# Fitting a nanobody to a TonB domain's strand surface

A surface built from β-strands poses a mixed chemical problem. Greasy side chains lie beside charged ones and exposed backbone, and a binder has to cover the former without leaving the polar groups short of partners. Here that surface, with neighbouring loops and part of a helix, belongs to a TonB C-terminal domain-containing protein from Flavobacteriia. All structures and outcomes below are model predictions, so experiments might show something different.

Target: MILSEVDSFPVFEQIFFNKIKGHNESLLQAKLQQYIITNLNPKVLSLLKNETNYFLKIDISDSGKINFINTTITNKTVHEELKKVVESIEIKTPAKLSGNEVTVEIVLALEVKFQDIKIIK

Starting nanobody: DVQLVESGGGLVQPGGSLRLSCAYSGSSSSILGMDWYRQAPGKERELVAGIYNTGFNYADSTNYADSVKGRFTISRDSAKNTVYLQMNSLKPEDTAVYYCNALVLRGNDFDEYWGQGTQVTVSS

The predicted pose of the binder on its target:
């Protein structure tokens, strides 16, 4: 399932989302992107091209486990680091539909700007 | 499958302008973004410009090669299923075959599709 199809989004960190589903979907995706970019090693990030969009697909299972599925990033070092960072994300509550936990698939854009990388710390 | 058809190439004098079009059609697969590449005789294919739709901000994100910044503009008209490259202040160095490329997500796989290319020649 995708985020637009569920009644409750997965809970990531102690961030409370408003009930406007479209707005909350964008906020969840932005927070996941921000977490990933800020937790990647800056030396590893420097192996990517500046001002380039990369994509990744993840899922968050009905048990709250986050899984790395695939990415457009072909550099092996970055790929391995990205997988480790993604799978370190703690999901407190899975998505729900009609009271049932459900698996959701999420596509994230990773926009690499060296200015953002240099701000880490 | 996604199919891409480029058009708008041709012969132009230095300082002139052209607008390339890339019409896309095909399956219900998600197109994540589209790029223009070019290849001059005897050179490797190089990225010129890209336009990407990220799901969380609804705005297109664009990037450009340094050699074309300020001269070329990429844009998209989703109602016409077309991506444009407006090329202004053309130089002989811009002479190349220009290719449209689409990045597509199919299930769990990211795939690329290419058009056949359109020739741009800048000559006095």
């Amino acid at each position: 399932m995708i985020l637009s199809e569920v009644d409750s989004f997965p809970v990531f960190e102690q961030i409370f989302f408003n009930k406007i589903k479209g707005h909350n979907e964008s906020l969840l995706q932005a927070k996941l992107q921000q977490y990933i970019i800020t937790n990647l090693n800056p030396k590893v990030l420097s192996l990517l091209k500046n001002e380039t969009n990369y994509f990744l697909k993840i899922d968050i299972s009905d048990s709250g486990k986050i899984n790395f599925i695939n990415t457009t990033i072909t550099n092996k070092t970055v790929h391995e680091e990205l997988k480790k960072v993604v799978e370190s994300i703690e999901i407190k509550t899975p998505a729900k539909l009609s009271g049932n936990e459900v698996t959701v698939e999420i596509v994230l854009a990773l926009e690499v700007k060296f200015q953002d990388i240099k701000i880490i710390k | 499958d996604v199919q891409l058809v480029e058009s708008g190439g041709g012969l132009v004098q230095p300082g002139g302008s052209l607008r390339l079009s890339c019409a896309y059609s095909g399956s219900s697969s998600s197109i994540l973004g589209m790029d223009w590449y070019r290849q001059a005789p005897g050179k490797e294919r190089e990225l010129v410009a890209g336009i990407y739709n990220t799901g969380f901000n609804y705005a297109d994100s664009t990037n450009y090669a340094d050699s074309v910044k300020g001269r070329f503009t990429i844009s998209r008209d989703s109602a016409k299923n077309t991506v444009y490259l407006q090329m202004n202040s053309l130089k002989p160095e811009d002479t190349a075959v220009y290719y449209c490329n689409a990045l597509v997500l199919r299930g769990n796989d990211f795939d690329e599709y290419w058009g056949q290319g359109t020739q741009v020649t800048v000559s006095s």

Numbering runs sequentially along each chain, without an antibody scheme. Every change is to the binder, and each design is compared with the template, the best design so far.

## 1. Position 108

Does tyrosine in place of Asn108 make the nanobody bind more tightly? No, less tightly, by prediction. This CDR3 asparagine hydrogen-bonds to the target's Lys57, rests against Ile69 and makes a backbone hydrogen bond to Asn70. With tyrosine no reliable pose emerges, perhaps because the ring is too bulky.

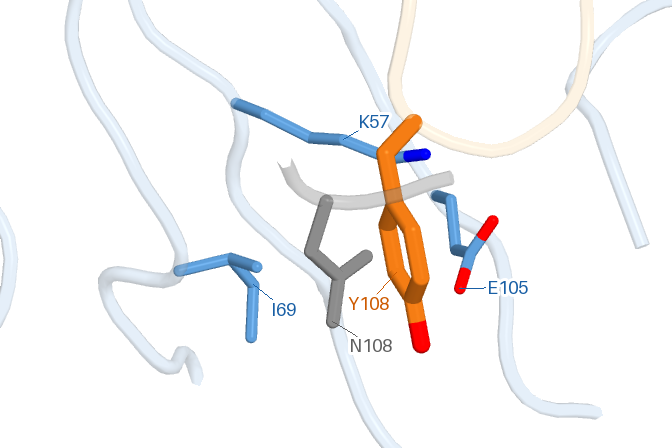
Tyrosine (orange) in place of Asn108 (gray), with target Lys57, Ile69 and Glu105 (blue). Each close-up shows one of several predicted models, with close polar atoms joined by dashes; the text counts only contacts that most of the models share.

## 2. Position 110

Should we welcome aspartate in place of Phe110, or worry? Worry: binding is predicted to worsen. This CDR3 ring lies across target residues Phe55 to Lys57 and Asn70 to Thr72. A short, charged side chain probably cannot cover that patch, and the binder's placement becomes uncertain.

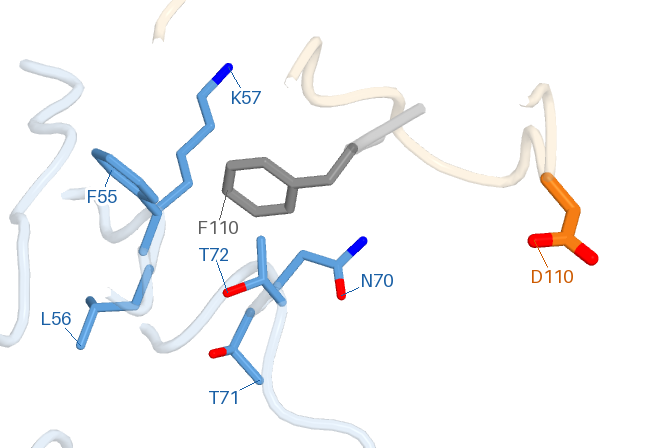
Aspartate in place of Phe110, overlaid on the template's pose near target Phe55 and Thr72.

## 3. Position 33

Tighter or looser with lysine in place of Gly33? Much tighter, in the model, and this becomes the template. The CDR1 glycine has no steady contact, whereas lysine hydrogen-bonds to target Thr52 and leans on Phe55. Its hydrocarbon stem and polar tip seem to suit this mixed surface. Elsewhere, binder Tyr52 gains a hydrogen bond to target Asn53, while binder Thr54 and Asn63 lose contacts.

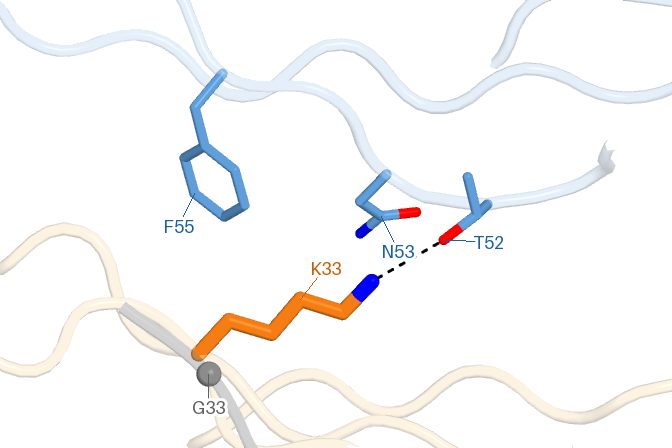
Lysine in place of Gly33, with target Thr52, Asn53 and Phe55.

## 4. Positions 32, 33 and 110

What is the effect on affinity of glutamate in place of both Leu32 and Phe110, with glutamine in place of Lys33? Strongly negative, as computed. All three original residues touch the target's Phe55, and no dependable pose remains. Surrounding that ring with more polar groups is probably costly.

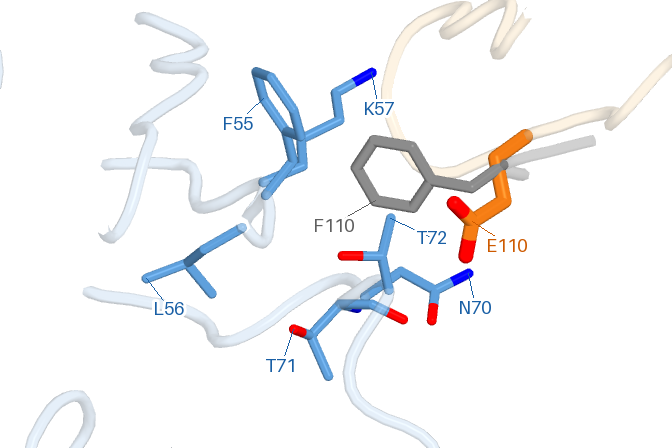
Glutamate in place of Phe110, overlaid on the template's pose near target Phe55 and Lys57.

## 5. Positions 52 and 110

How does recognition respond to phenylalanine in place of Tyr52 and histidine in place of Phe110? It is predicted to suffer badly. CDR2 loses the hydroxyl available to bond with target Asn53, and CDR3 gets a smaller, more polar ring. Either could explain why the complex cannot be modelled confidently.

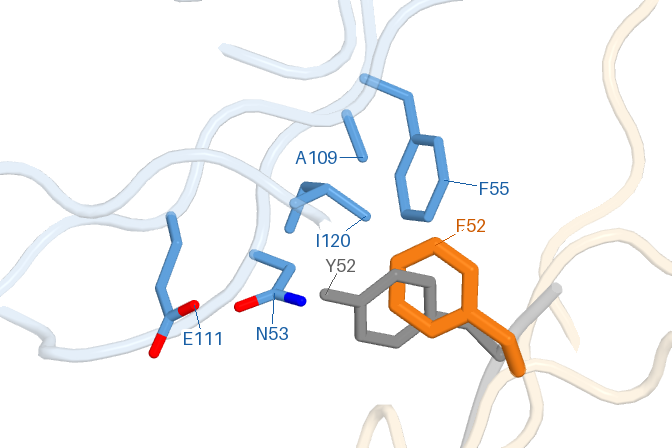
Phenylalanine in place of Tyr52, overlaid on the template's pose near target Asn53, Phe55 and Ala109.

## 6. Positions 103 and 108

What comes of threonine in place of Leu103 and glycine in place of Asn108? A reduction in predicted binding. Leucine sits against target Phe55 and Thr72, which threonine only grazes. Glycine makes a backbone hydrogen bond to target Lys57 but gives up Ile69 and Asn70. The binder shifts, and new framework contacts apparently fail to compensate.

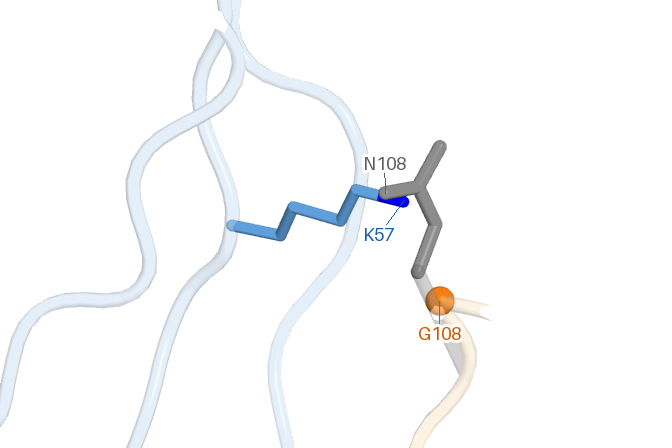
Glycine in place of Asn108 beside target Lys57, with the template overlaid on the new pose.

## 7. Position 110

Does serine in place of Phe110 tighten binding? No, it is expected to be far looser. The pose is unresolved, and since serine is uncharged, losing the ring's broad contact seems damaging enough by itself.

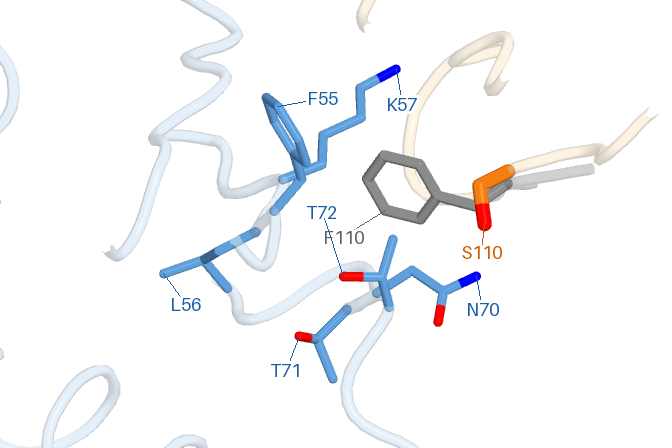
Serine in place of Phe110, overlaid on the template's pose near target Phe55 and Asn70.

## 8. Position 108

Is isoleucine in place of Asn108 cause for hope or concern? Concern: predicted binding falls sharply, with no convincing pose. Isoleucine's side chain cannot hydrogen-bond to target Lys57, and its branching may fit this loop poorly.

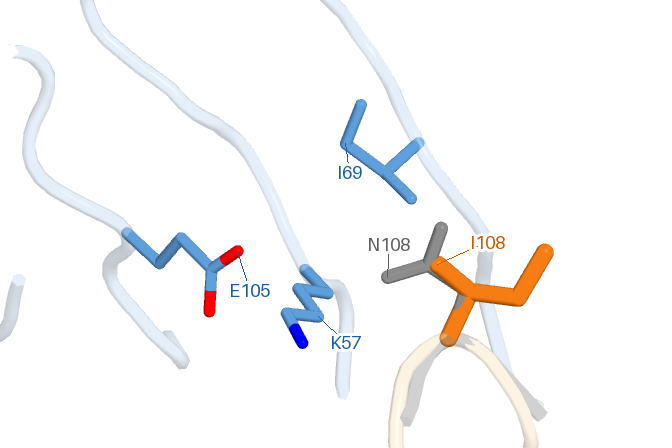
Isoleucine in place of Asn108, with target Lys57, Ile69 and Glu105.

## 9. Positions 52, 56 and 109

Tighter or looser with arginine in place of Tyr52, tyrosine in place of Phe56 and methionine in place of Asp109? Looser, by prediction. Arginine keeps most of Tyr52's contacts and adds a salt bridge to target Glu111. The CDR2 ring at 56 trades target Gln29 for Gly22, and position 109 still only brushes target Asn70. Binder Thr54 loses contact with target Phe55, but no clear culprit emerges.

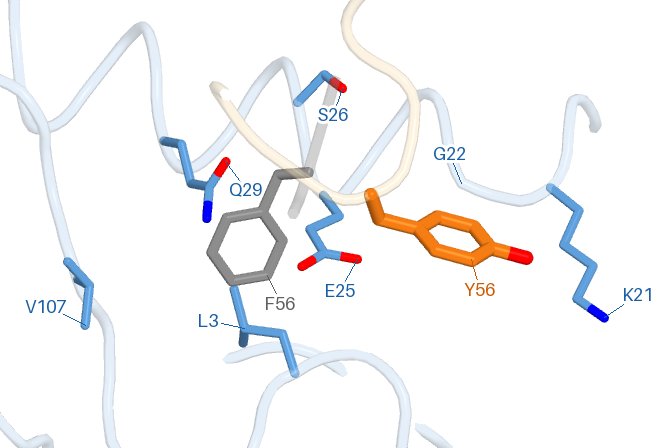
Tyrosine in place of Phe56, with target Gly22, Glu25 and Gln29.

## 10. Positions 30 and 56

Is the effect of glycine in place of Ser30 and tyrosine in place of Phe56 positive, negative or null? Positive for computed affinity, so both carry forward. Tyrosine retains the packing against target Glu25 and Gln29, reaches Leu3 and hydrogen-bonds to the backbone of Glu105. Position 30 has no steady contact either way, but could influence CDR1's shape, so the credit stays with the pair.

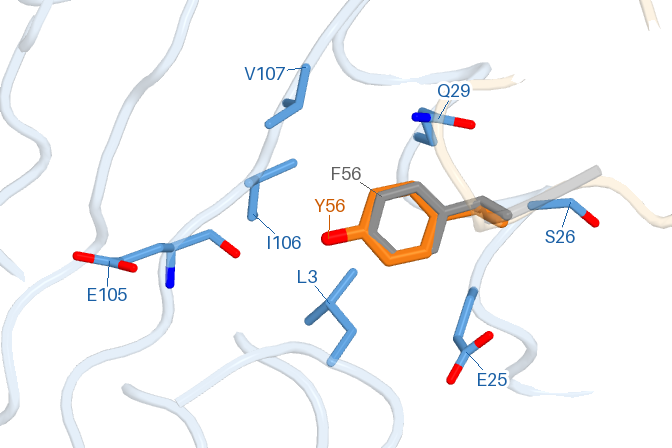
Tyrosine in place of Phe56, with target Leu3, Glu25, Gln29 and Glu105.

## 11. Positions 108 and 110

What happens to recognition with leucine in place of Asn108 and methionine in place of Phe110? It suffers greatly in the model, which finds no trustworthy arrangement. Leucine offers target Lys57 no polar side chain, and methionine lacks a flat face. Greasiness alone appears insufficient for this pair.

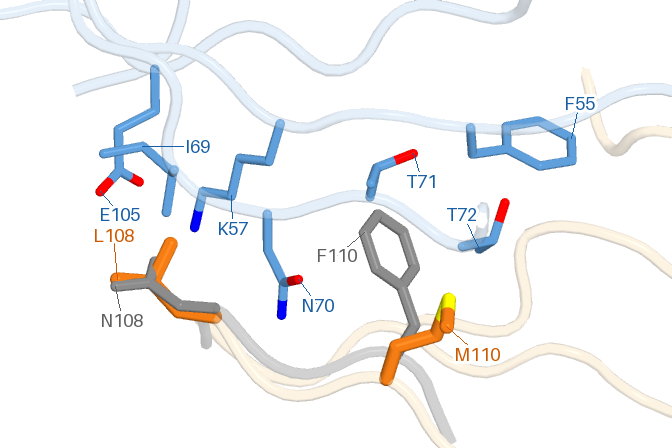
Leucine and methionine in place of Asn108 and Phe110, overlaid on the template's pose near target Phe55, Lys57 and Ile69.

## 12. Positions 56 and 110

What is the outcome of tryptophan in place of Tyr56 and serine in place of Phe110? A large reduction in expected binding, with the pose in doubt. Serine at 110 is already very harmful alone in design 7, so this says little about tryptophan.

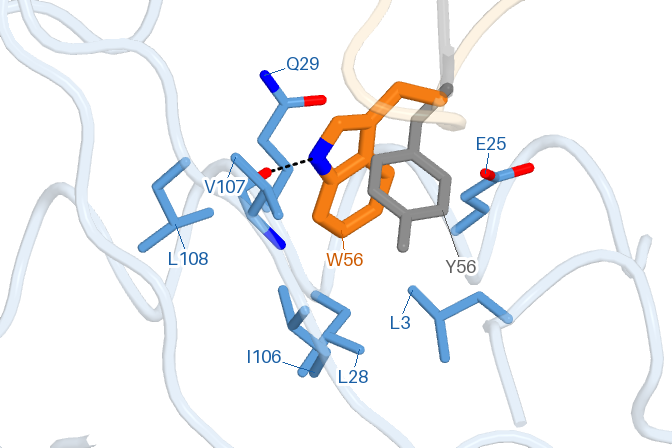
Tryptophan in place of Tyr56, with target Leu3, Glu25 and Gln29.

## 13. Positions 28, 108 and 112

Is binding tighter with threonine in place of Ser28, aspartate in place of Asn108 and histidine in place of Glu112? Yes, it is predicted to be, and all three join the template. Aspartate keeps asparagine's size and its contacts with target Ile69 and Asn70, while forming a salt bridge with Lys57. That plausibly outweighs repulsion from the target's nearby Glu105. Positions 28 and 112 make no lasting contact, though their contribution cannot be excluded.

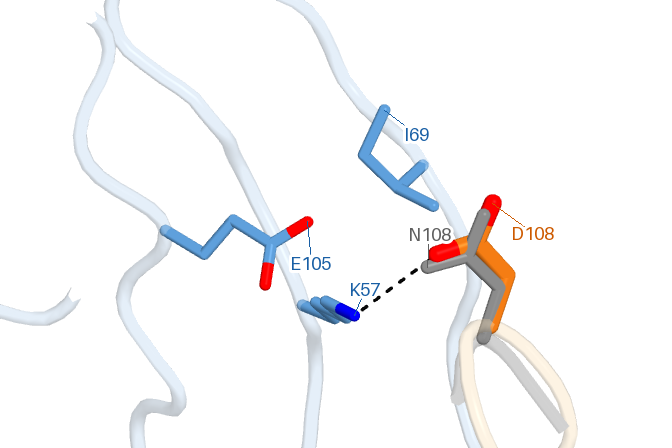
Aspartate in place of Asn108, with target Lys57, Ile69 and Glu105.

## 14. Positions 58 and 105

Is threonine in place of Tyr58, with lysine in place of Leu105, good news or bad? Bad: modelled binding worsens. The CDR3 leucine lies against target Lys57 and Val107. Lysine keeps the valine contact but brings a positive charge near Lys57, a likely penalty. Position 58 also loses a glancing touch with target His23.

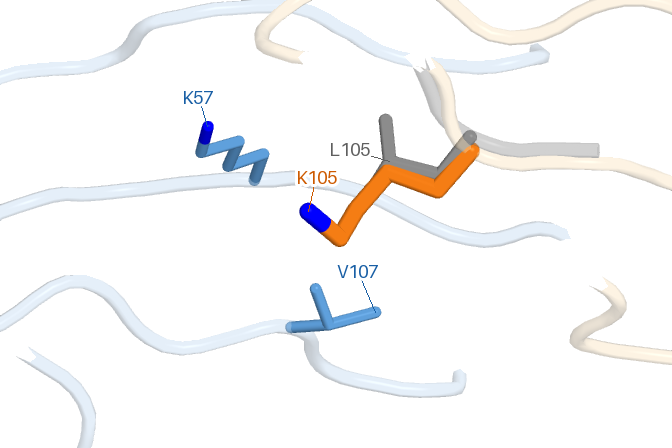
Lysine in place of Leu105, with target Lys57 and Val107.

## 15. Positions 52, 54 and 105

Tighter or looser with arginine in place of Tyr52, aspartate in place of Thr54 and serine in place of Leu105? Looser, as computed. The pose shifts, and positions 52 and 54 lose their packing against target Phe55. Serine hydrogen-bonds to target Lys57 but leaves Val107, and binder Asp108 loses its salt bridge. Gains elsewhere, including a salt bridge from binder Lys69 to target Glu51, seem not to repay these losses.

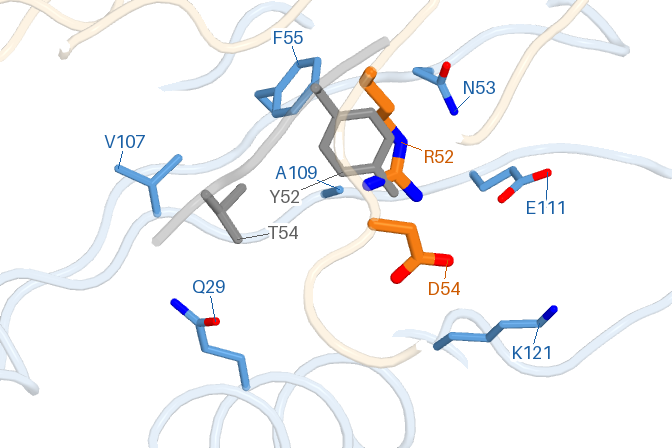
Arginine and aspartate in place of Tyr52 and Thr54, with target Asn53, Phe55, Glu111 and Lys121.

## 16. Positions 54 and 55

Which way does affinity move with serine in place of Thr54 and proline in place of Gly55? Upward, by prediction, and both are kept. Local contacts do not explain it: serine lets go of target Phe55, and proline, replacing a glycine with no steady contact, merely skims target Ser26 and Gln29. Binder Leu32 also loses target Val107. However, framework residues Leu47 and Asn63 gain contacts along the target's Asn50 to Thr52 loop, so a stiffer CDR2 may seat the binder better.

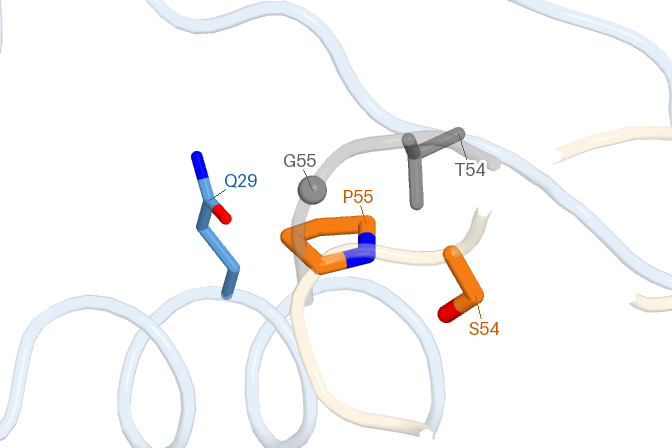
Serine and proline in place of Thr54 and Gly55 near target Gln29, with the template overlaid on the new pose.

## What this target wants

Design 16 is the best overall, with a confident modelled interface and far better predicted binding than the start. It carries Thr28, Gly30, Lys33, Ser54, Pro55, Tyr56, Asp108 and His112.

Final nanobody: DVQLVESGGGLVQPGGSLRLSCAYSGSTSGILKMDWYRQAPGKERELVAGIYNSPYNYADSTNYADSVKGRFTISRDSAKNTVYLQMNSLKPEDTAVYYCNALVLRGDDFDHYWGQGTQVTVSS

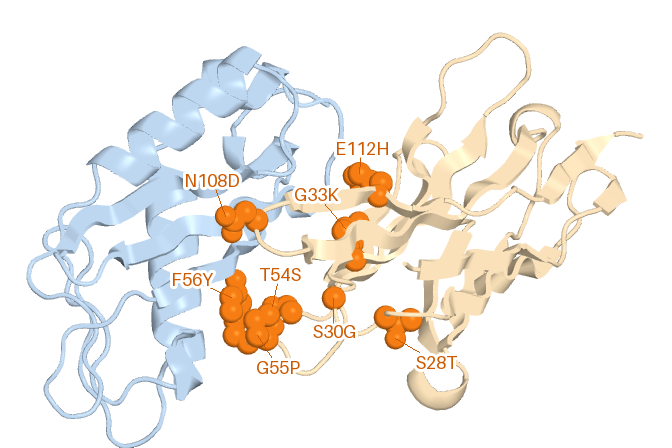
The final complex, with the target pale blue, the binder pale orange and changed side chains as orange spheres.

The predictions favor surrounding the target's Phe55 with rings and hydrocarbon, supplied by binder Leu32, Lys33, Tyr52, Leu103 and Phe110. Lysine at 33, which also bonds to target Thr52, is the one gain traceable to a single change. Phenylalanine is worth keeping at 110, since every design that replaces it fares worse.

Around the target's Lys57, they favor a compact polar or acidic residue at binder position 108, leucine at 105 and a backbone hydrogen bond from Gly107. At the margins, the best design puts Tyr56 against the target's helix and framework Leu47, Asn63 and Lys69 against the loop around target Glu51.

The predictions argue against small or acidic residues at binder position 110 and bulky or greasy ones at 108. More tentatively, because these changes come only in combinations, they also disfavor arginine at 52, threonine at 103 and a positive charge at 105.